# Exploring a minibinder against NusB

The target is the transcription antitermination protein NusB from a Burkholderiales bacterium.

Target sequence: MASDKSDRAAGGGKTSRRRSREFAAQGIYQWLLSAETPDRILAHLAEREDFARADAEHCSALIRGAIREVEALRTALAPHLDRPINALSPVEHAILLLATFELTRHLEIPRRVVINEAIEIAKRFGGADGYKYVNGVLDRLAKIARAAEQ

Starting minibinder: QKLSPEEVLRKILDFYFKNHPVFPGGDLANKVAKIITKAYKALRSGDEKEFEKLLKELQKIYESEEFKEIVKV

The two are predicted to dock like this:
Amino acid sequence: MASDKSDRAAGGGKTSRRRSREFAAQGIYQWLLSAETPDRILAHLAEREDFARADAEHCSALIRGAIREVEALRTALAPHLDRPINALSPVEHAILLLATFELTRHLEIPRRVVINEAIEIAKRFGGADGYKYVNGVLDRLAKIARAAEQ
Amino acid sequence: QKLSPEEVLRKILDFYFKNHPVFPGGDLANKVAKIITKAYKALRSGDEKEFEKLLKELQKIYESEEFKEIVKV
């Protein structure tokens, strides 16, 4: 039996949450370039081959939340960048917005988990060293946003 | 059946994200992002000539058969 875990695991495990974050980064990236509504972006993502592996409701919540809060997220993020925010690549910008949203709005998720998941997205979809920049920015942000957390 | 301009842009976004993971942004990545953003603006304003010009600019950057098929007619 070649597909036992994949047939069931889409039901909300850690793997489907990791997939939803990967698609959320893509959705925010698409928003940055297209300015299409979240509904249209989510419909487009749902057409992708492997979207069924993601937790669709979790992905939707991340995309809609980050876009809704984008100016506050950019304000929180900007002091920790080495360049103007509009000089970030769209993929880099999207990953940082997603992680900043989780760091500031989802305190129930440990900061280590948020940062690690952002780094994994950067490794998968970034250049060879791009994850190092993401890590440095988020470490600095988390010291302020999660000051009571070790 | 011929793809709508909107469908072409969606496929370009997928192609770019999938095939050219650029991170952090280099000159090429920023150039491509600019062209895509302008193409969306041209689409919304109904400027068909500008839209086609911008797709041809992307064609000069990407020479893969997959990309040529996306932007072809």

All structures here were modeled, and every binding effect is a prediction, not a measurement.

## 1. E6S

E6S, in the binder's first helix, came out far behind the starting design in the prediction. The glutamate had formed a salt bridge with target R40 while sitting near the like charge of target E36. With serine, the binder could not be placed reliably, so the lost bridge was not established as the cause.

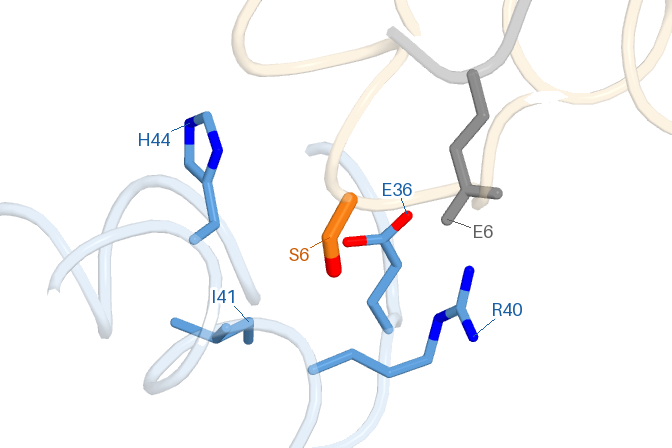
E6S overlaid on the parent's pose near target E36 and R40, with the old side chain gray, the new one orange and target residues blue. Throughout, dashed lines are the polar contacts of just the one model drawn; some don't hold up in repeat predictions, and the text doesn't count them.

## 2. K18L

The first-helix substitution K18L fell behind in the prediction. Leucine rested against target R48, where lysine had brought two positive charges together. However, the binder shifted, its L13 losing packing with target Y29 and its A33 meeting target L33. Relieving the repulsion apparently did not make up for the rearrangement.

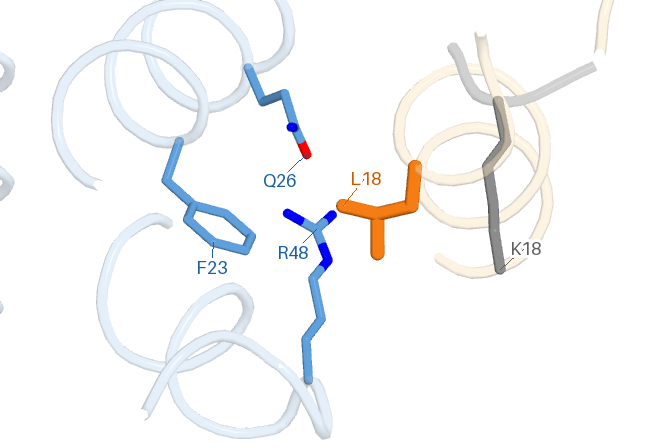
K18L beside target F23, Q26 and R48.

## 3. Y40V

The prediction put Y40V, in the second helix, behind the parent sequence. Tyrosine had lain against target S34 and E36, and the variant had no dependable placement. Valine may have been too short to cover that patch.

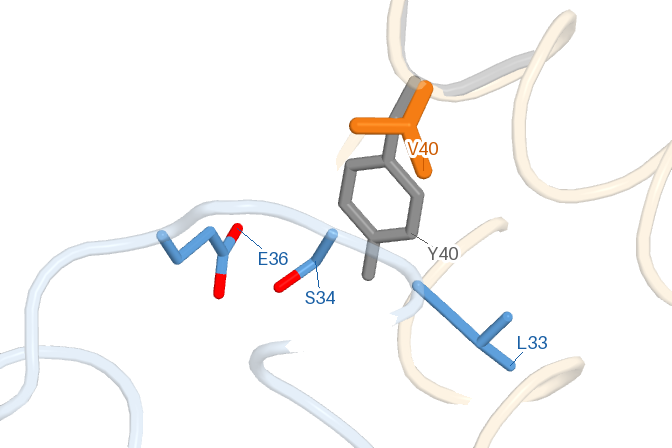
Y40V overlaid on the parent's pose near target L33, S34 and E36.

## 4. R44Q

R44Q, one turn further along, finished far behind in the prediction. Arginine had hydrogen bonded to the backbone of target S34. Glutamine can donate hydrogen bonds too, but perhaps lacked the reach or the charge; the modeled complex was too uncertain to tell.

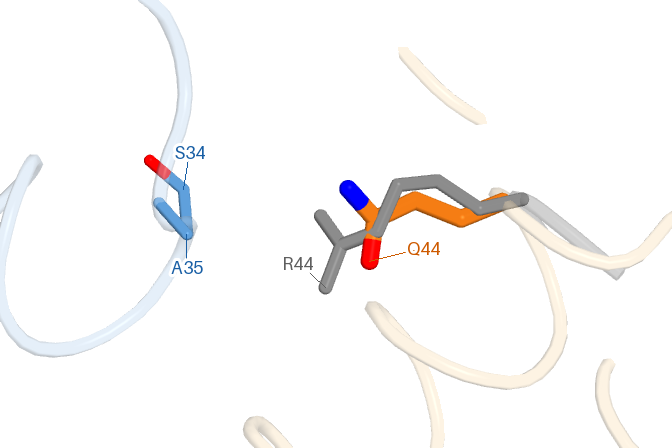
R44Q overlaid on the parent's pose near target S34 and A35.

## 5. L13F, Y40R and R44Y

Together, L13F, Y40R and R44Y came out behind in the prediction. Binder L13 had nestled against target Y29, Q30 and L33, while the other two residues had held the area around target S34. No clear binding arrangement emerged, and no single substitution could be blamed.

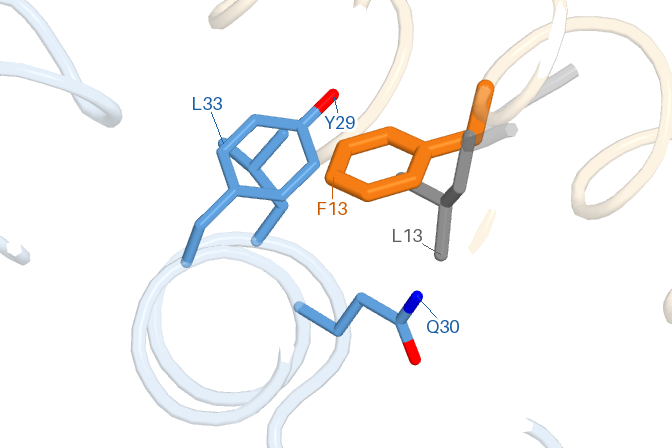
L13F overlaid on the parent's pose near target Y29, Q30 and L33.

## 6. L13F and P21R

Pairing L13F with P21R also left the variant behind in the prediction. Phenylalanine kept leucine's packing partners but lost its backbone hydrogen bond to target Y29. At the end of the first helix, arginine only grazed target F125, which proline had leaned against. Either loss could have mattered.

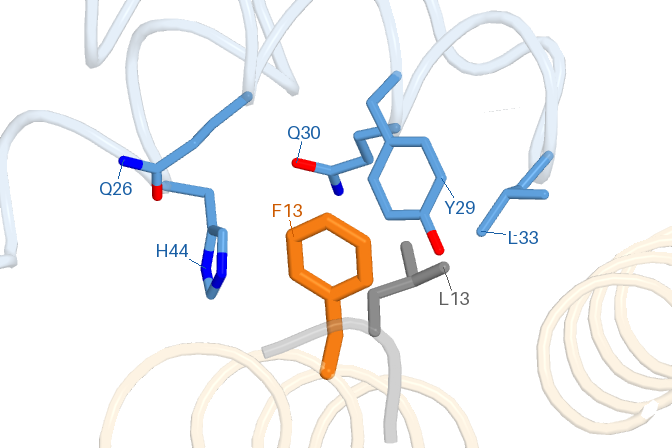
L13F among target Y29, Q30 and L33.

## 7. K18R

K18R came out level in the prediction, so the parent sequence stayed. Arginine added a hydrogen bond to target Q26 and contact with F125, but sat near the positive charges of both R48 and R124. Binder D14 also lost its hydrogen bond to target H44. Gains and losses seemed to cancel.

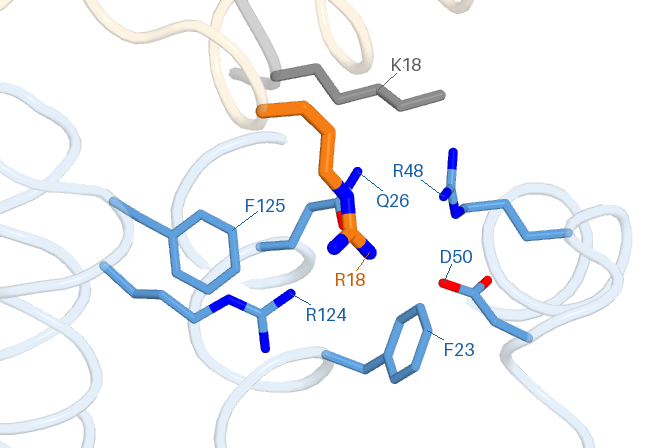
K18R with target Q26, R48, R124 and F125.

## 8. D14W and F17G

The variant carrying D14W and F17G landed behind in the prediction. Aspartate had bonded to target H44 and R48, and phenylalanine had settled among target Q26, Y29, V91 and F125. Removing a charged anchor and a hydrophobic one together plausibly explained why the binder found no settled position.

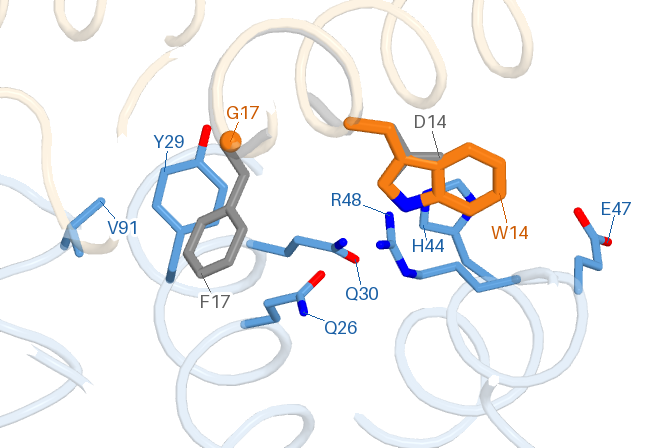
D14W and F17G overlaid on the parent's pose near target Y29, H44, R48 and V91.

## 9. E6L and P21K

E6L with P21K came out ahead in the prediction and became the parent sequence. Leucine gave up both the salt bridge to target R40 and the repulsion from E36, and lysine made no lasting contact in place of proline's with F125. The binder shifted, its R10 gaining a backbone hydrogen bond with target H44 and its D14 fitting against H44 and R48. Any benefit may thus have been indirect.

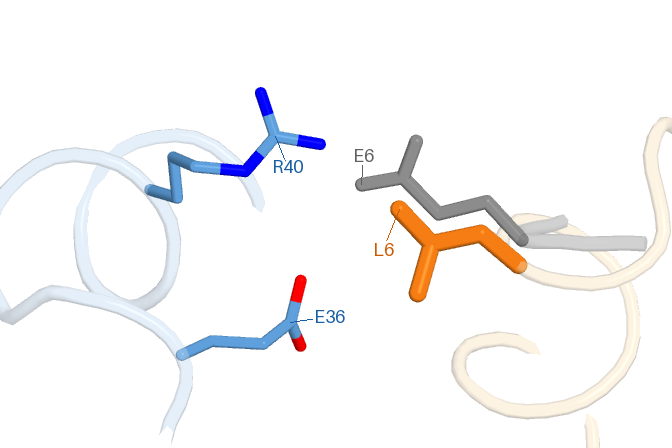
E6L beside target E36 and R40.

## 10. L6Q, D14G and A33G

In the prediction, the combination of L6Q, D14G and A33G dropped far behind. Binder position 6 remained marginal, but glycine at 14 surrendered the grip on target H44 and R48, and glycine at 33, in the second helix, lost contact with target P90. Two flexible glycines may also have weakened the helices.

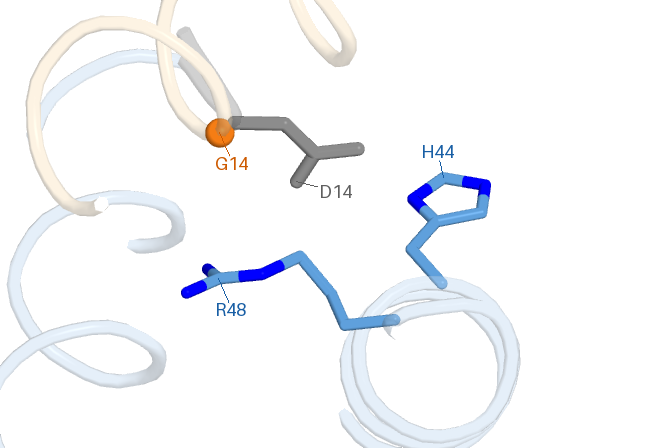
D14G next to target H44 and R48.

## 11. Y16T

Y16T moved ahead in the prediction and was carried forward. In the parent sequence, this first-helix tyrosine had only brushed target Y29, V91 and F125, whereas threonine hydrogen bonded to Y29. The smaller residue seemed to let the helix reseat: binder L13 regained target L33, D14 bonded to target Q30, and F17 reached target A25. A couple of contacts elsewhere were lost.

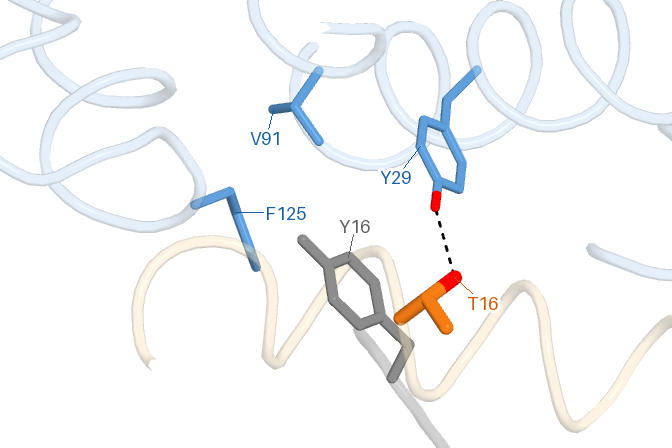
Y16T with target Y29, V91 and F125.

## 12. L13F

On its own, L13F came out far behind in the prediction. Phenylalanine touched target Q30 and L33 just as leucine had, but neighboring binder D14 lost its hydrogen bond to Q30. The larger ring may have disturbed that polar contact without adding anything useful.

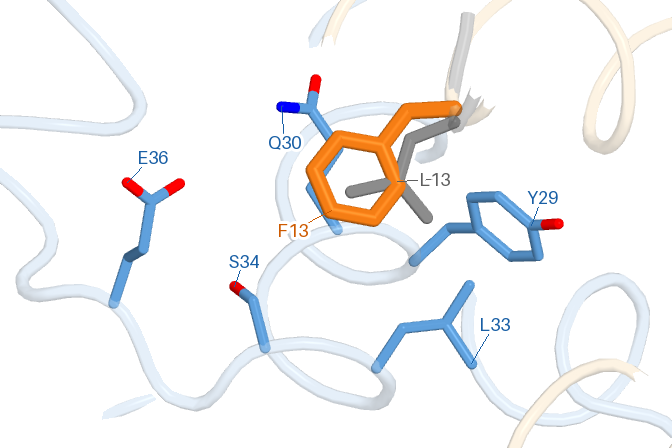
L13F with target Y29, Q30 and L33.

## 13. R10L, L13F and N30V

R10L, L13F and N30V together finished far behind in the prediction. Leucine at binder position 10 still touched target H44 but could not keep arginine's salt bridge to E36. In the second helix, valine gave up asparagine's hydrogen bond to the backbone of target A87. Phenylalanine reached target S34, yet binder D14 and R44 lost hydrogen bonds. Added hydrophobic surface seemed a poor trade for these polar links.

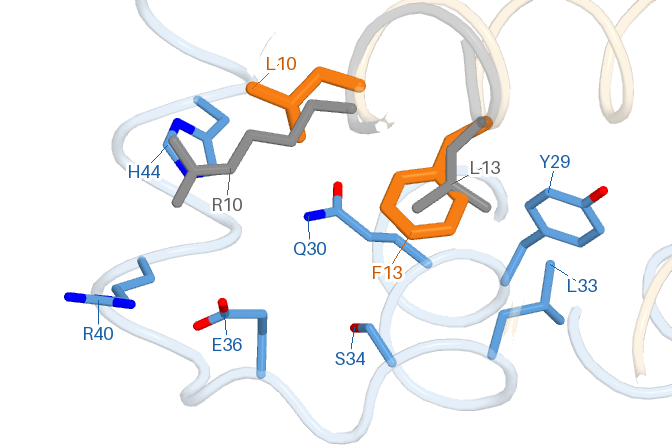
L13F and R10L near target Q30, L33, E36 and H44.

## 14. F17L, K21L and A33Y

The prediction placed the trio F17L, K21L and A33Y far behind. Leucine at binder position 17 no longer reached target A25. The lysine at 21, which in this parent bonded to the backbone of target K123, gave way to a leucine with no stable partner. Tyrosine added contact with target Y29 and P90, but binder D14 and T16 lost hydrogen bonds, suggesting a poorer overall fit.

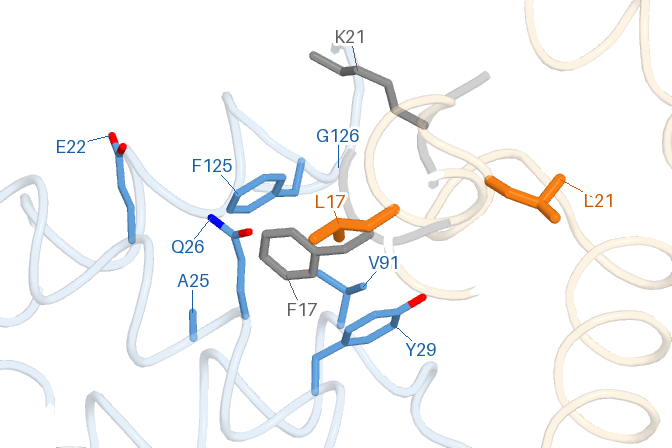
F17L and K21L near target A25, Y29, V91 and F125.

## 15. T16W, F17K and K21D

With T16W, F17K and K21D, the variant came out far behind in the prediction. Its position on the target was unresolved. The substitutions restored bulk beside target Y29, put a charge where phenylalanine had filled a largely hydrophobic pocket, and reversed the charge near the target K123 backbone. Each was a plausible liability.

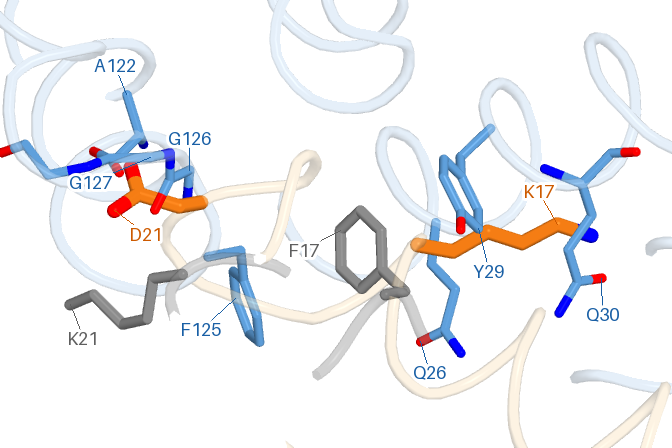
F17K and K21D overlaid on the parent's pose near target Q26, Y29 and F125.

## 16. L6E, H20N and G26P

L6E, H20N and G26P came out ahead in the prediction, giving a new parent sequence. Glutamate restored the salt bridge to target R40. Late in the first helix, asparagine traded histidine's hydrogen bonds with target S89 and E92 for one to the F125 backbone. Early in the second, proline rested on target S89, where glycine had made no lasting contact. Binder R10 and N30 also gained hydrogen bonds, though the credit could not be divided among the substitutions.

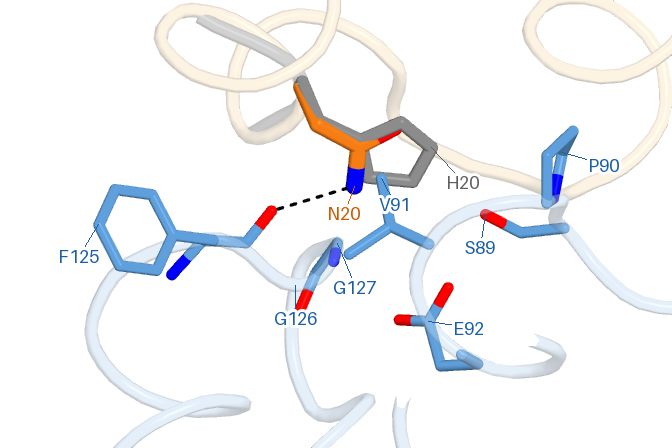
H20N among target S89, V91, E92 and F125.

## 17. L13F

In this new background, L13F fell behind in the prediction. The ring extended leucine's contacts to target S34, and binder Y40 gained a hydrogen bond to target E36, but binder D14 lost its bonds to target Q30 and H44. Extra bulk again appeared to unsettle the neighboring aspartate.

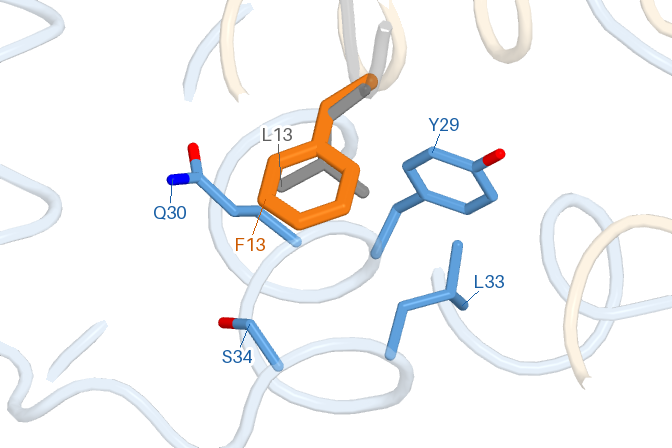
L13F beside target Q30, L33 and S34.

## 18. F17A

F17A ended far behind in the prediction. Alanine touched target Y29 and Q30 but abandoned A25, Q26, V91 and F125. Binder R10 and D14 also lost their hydrogen bonds to target H44, and the D14 salt bridge to target R48 broke. The ring had apparently both filled its pocket and positioned the helix.

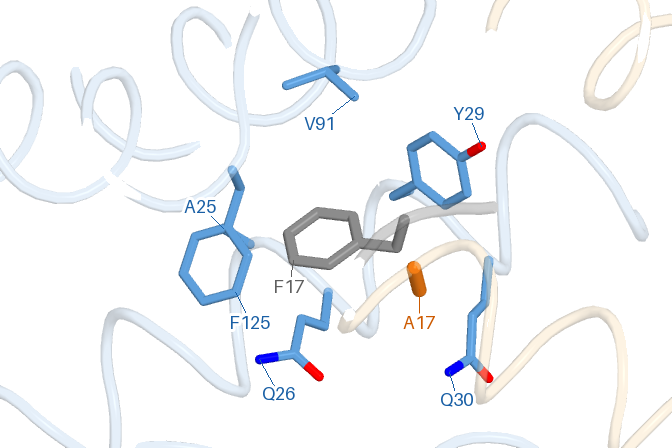
F17A among target A25, Q26, Y29, V91 and F125.

## What NusB wants from a binder

The best design was variant 16, which came out far ahead of the start in the prediction and had a confidently modeled interface. It carried Y16T, H20N, P21K and G26P, with position 6 back at glutamate.

Final sequence: QKLSPEEVLRKILDFTFKNNKVFPGPDLANKVAKIITKAYKALRSGDEKEFEKLLKELQKIYESEEFKEIVKV

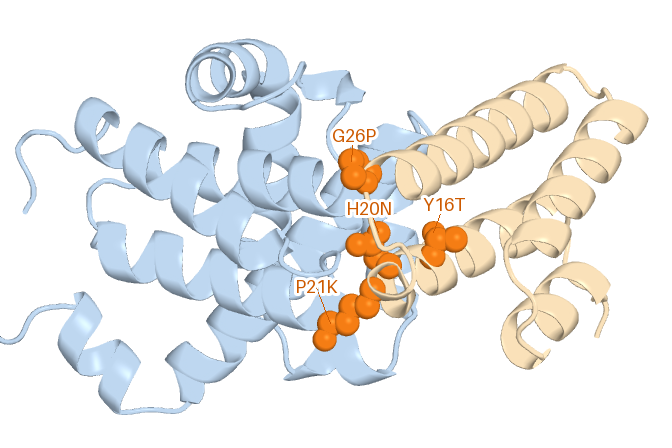
The final complex, with the target pale blue, the binder pale orange and side chains that differ from the start as orange spheres.

The predictions favored a first helix with two hydrophobic anchors: an aromatic F17 among target A25, Q26, Y29, V91 and F125, and a modestly sized L13 against target Q30 and L33. Between them, binder D14 supplied an acidic link to target Q30, H44 and R48, and a small, polar T16 bonded to target Y29. Binder R10 added a hydrogen bond to target H44, while the E6 salt bridge to target R40 appeared dispensable in at least one context.

Around this core, the favored design bonded to the target's backbone through binder N20, K21, N30, T37 and R44, and covered target S89 with P26 and target S34 and E36 with the large ring of Y40. Support for several of these came only from grouped substitutions or the final model.

The predictions argued against phenylalanine at binder position 13, a bulky residue at 16, serine at 6, leucine at 18, and shortening F17, Y40 or R44. Variants that gained packing while breaking the hydrogen bonds of binder D14 never came out ahead.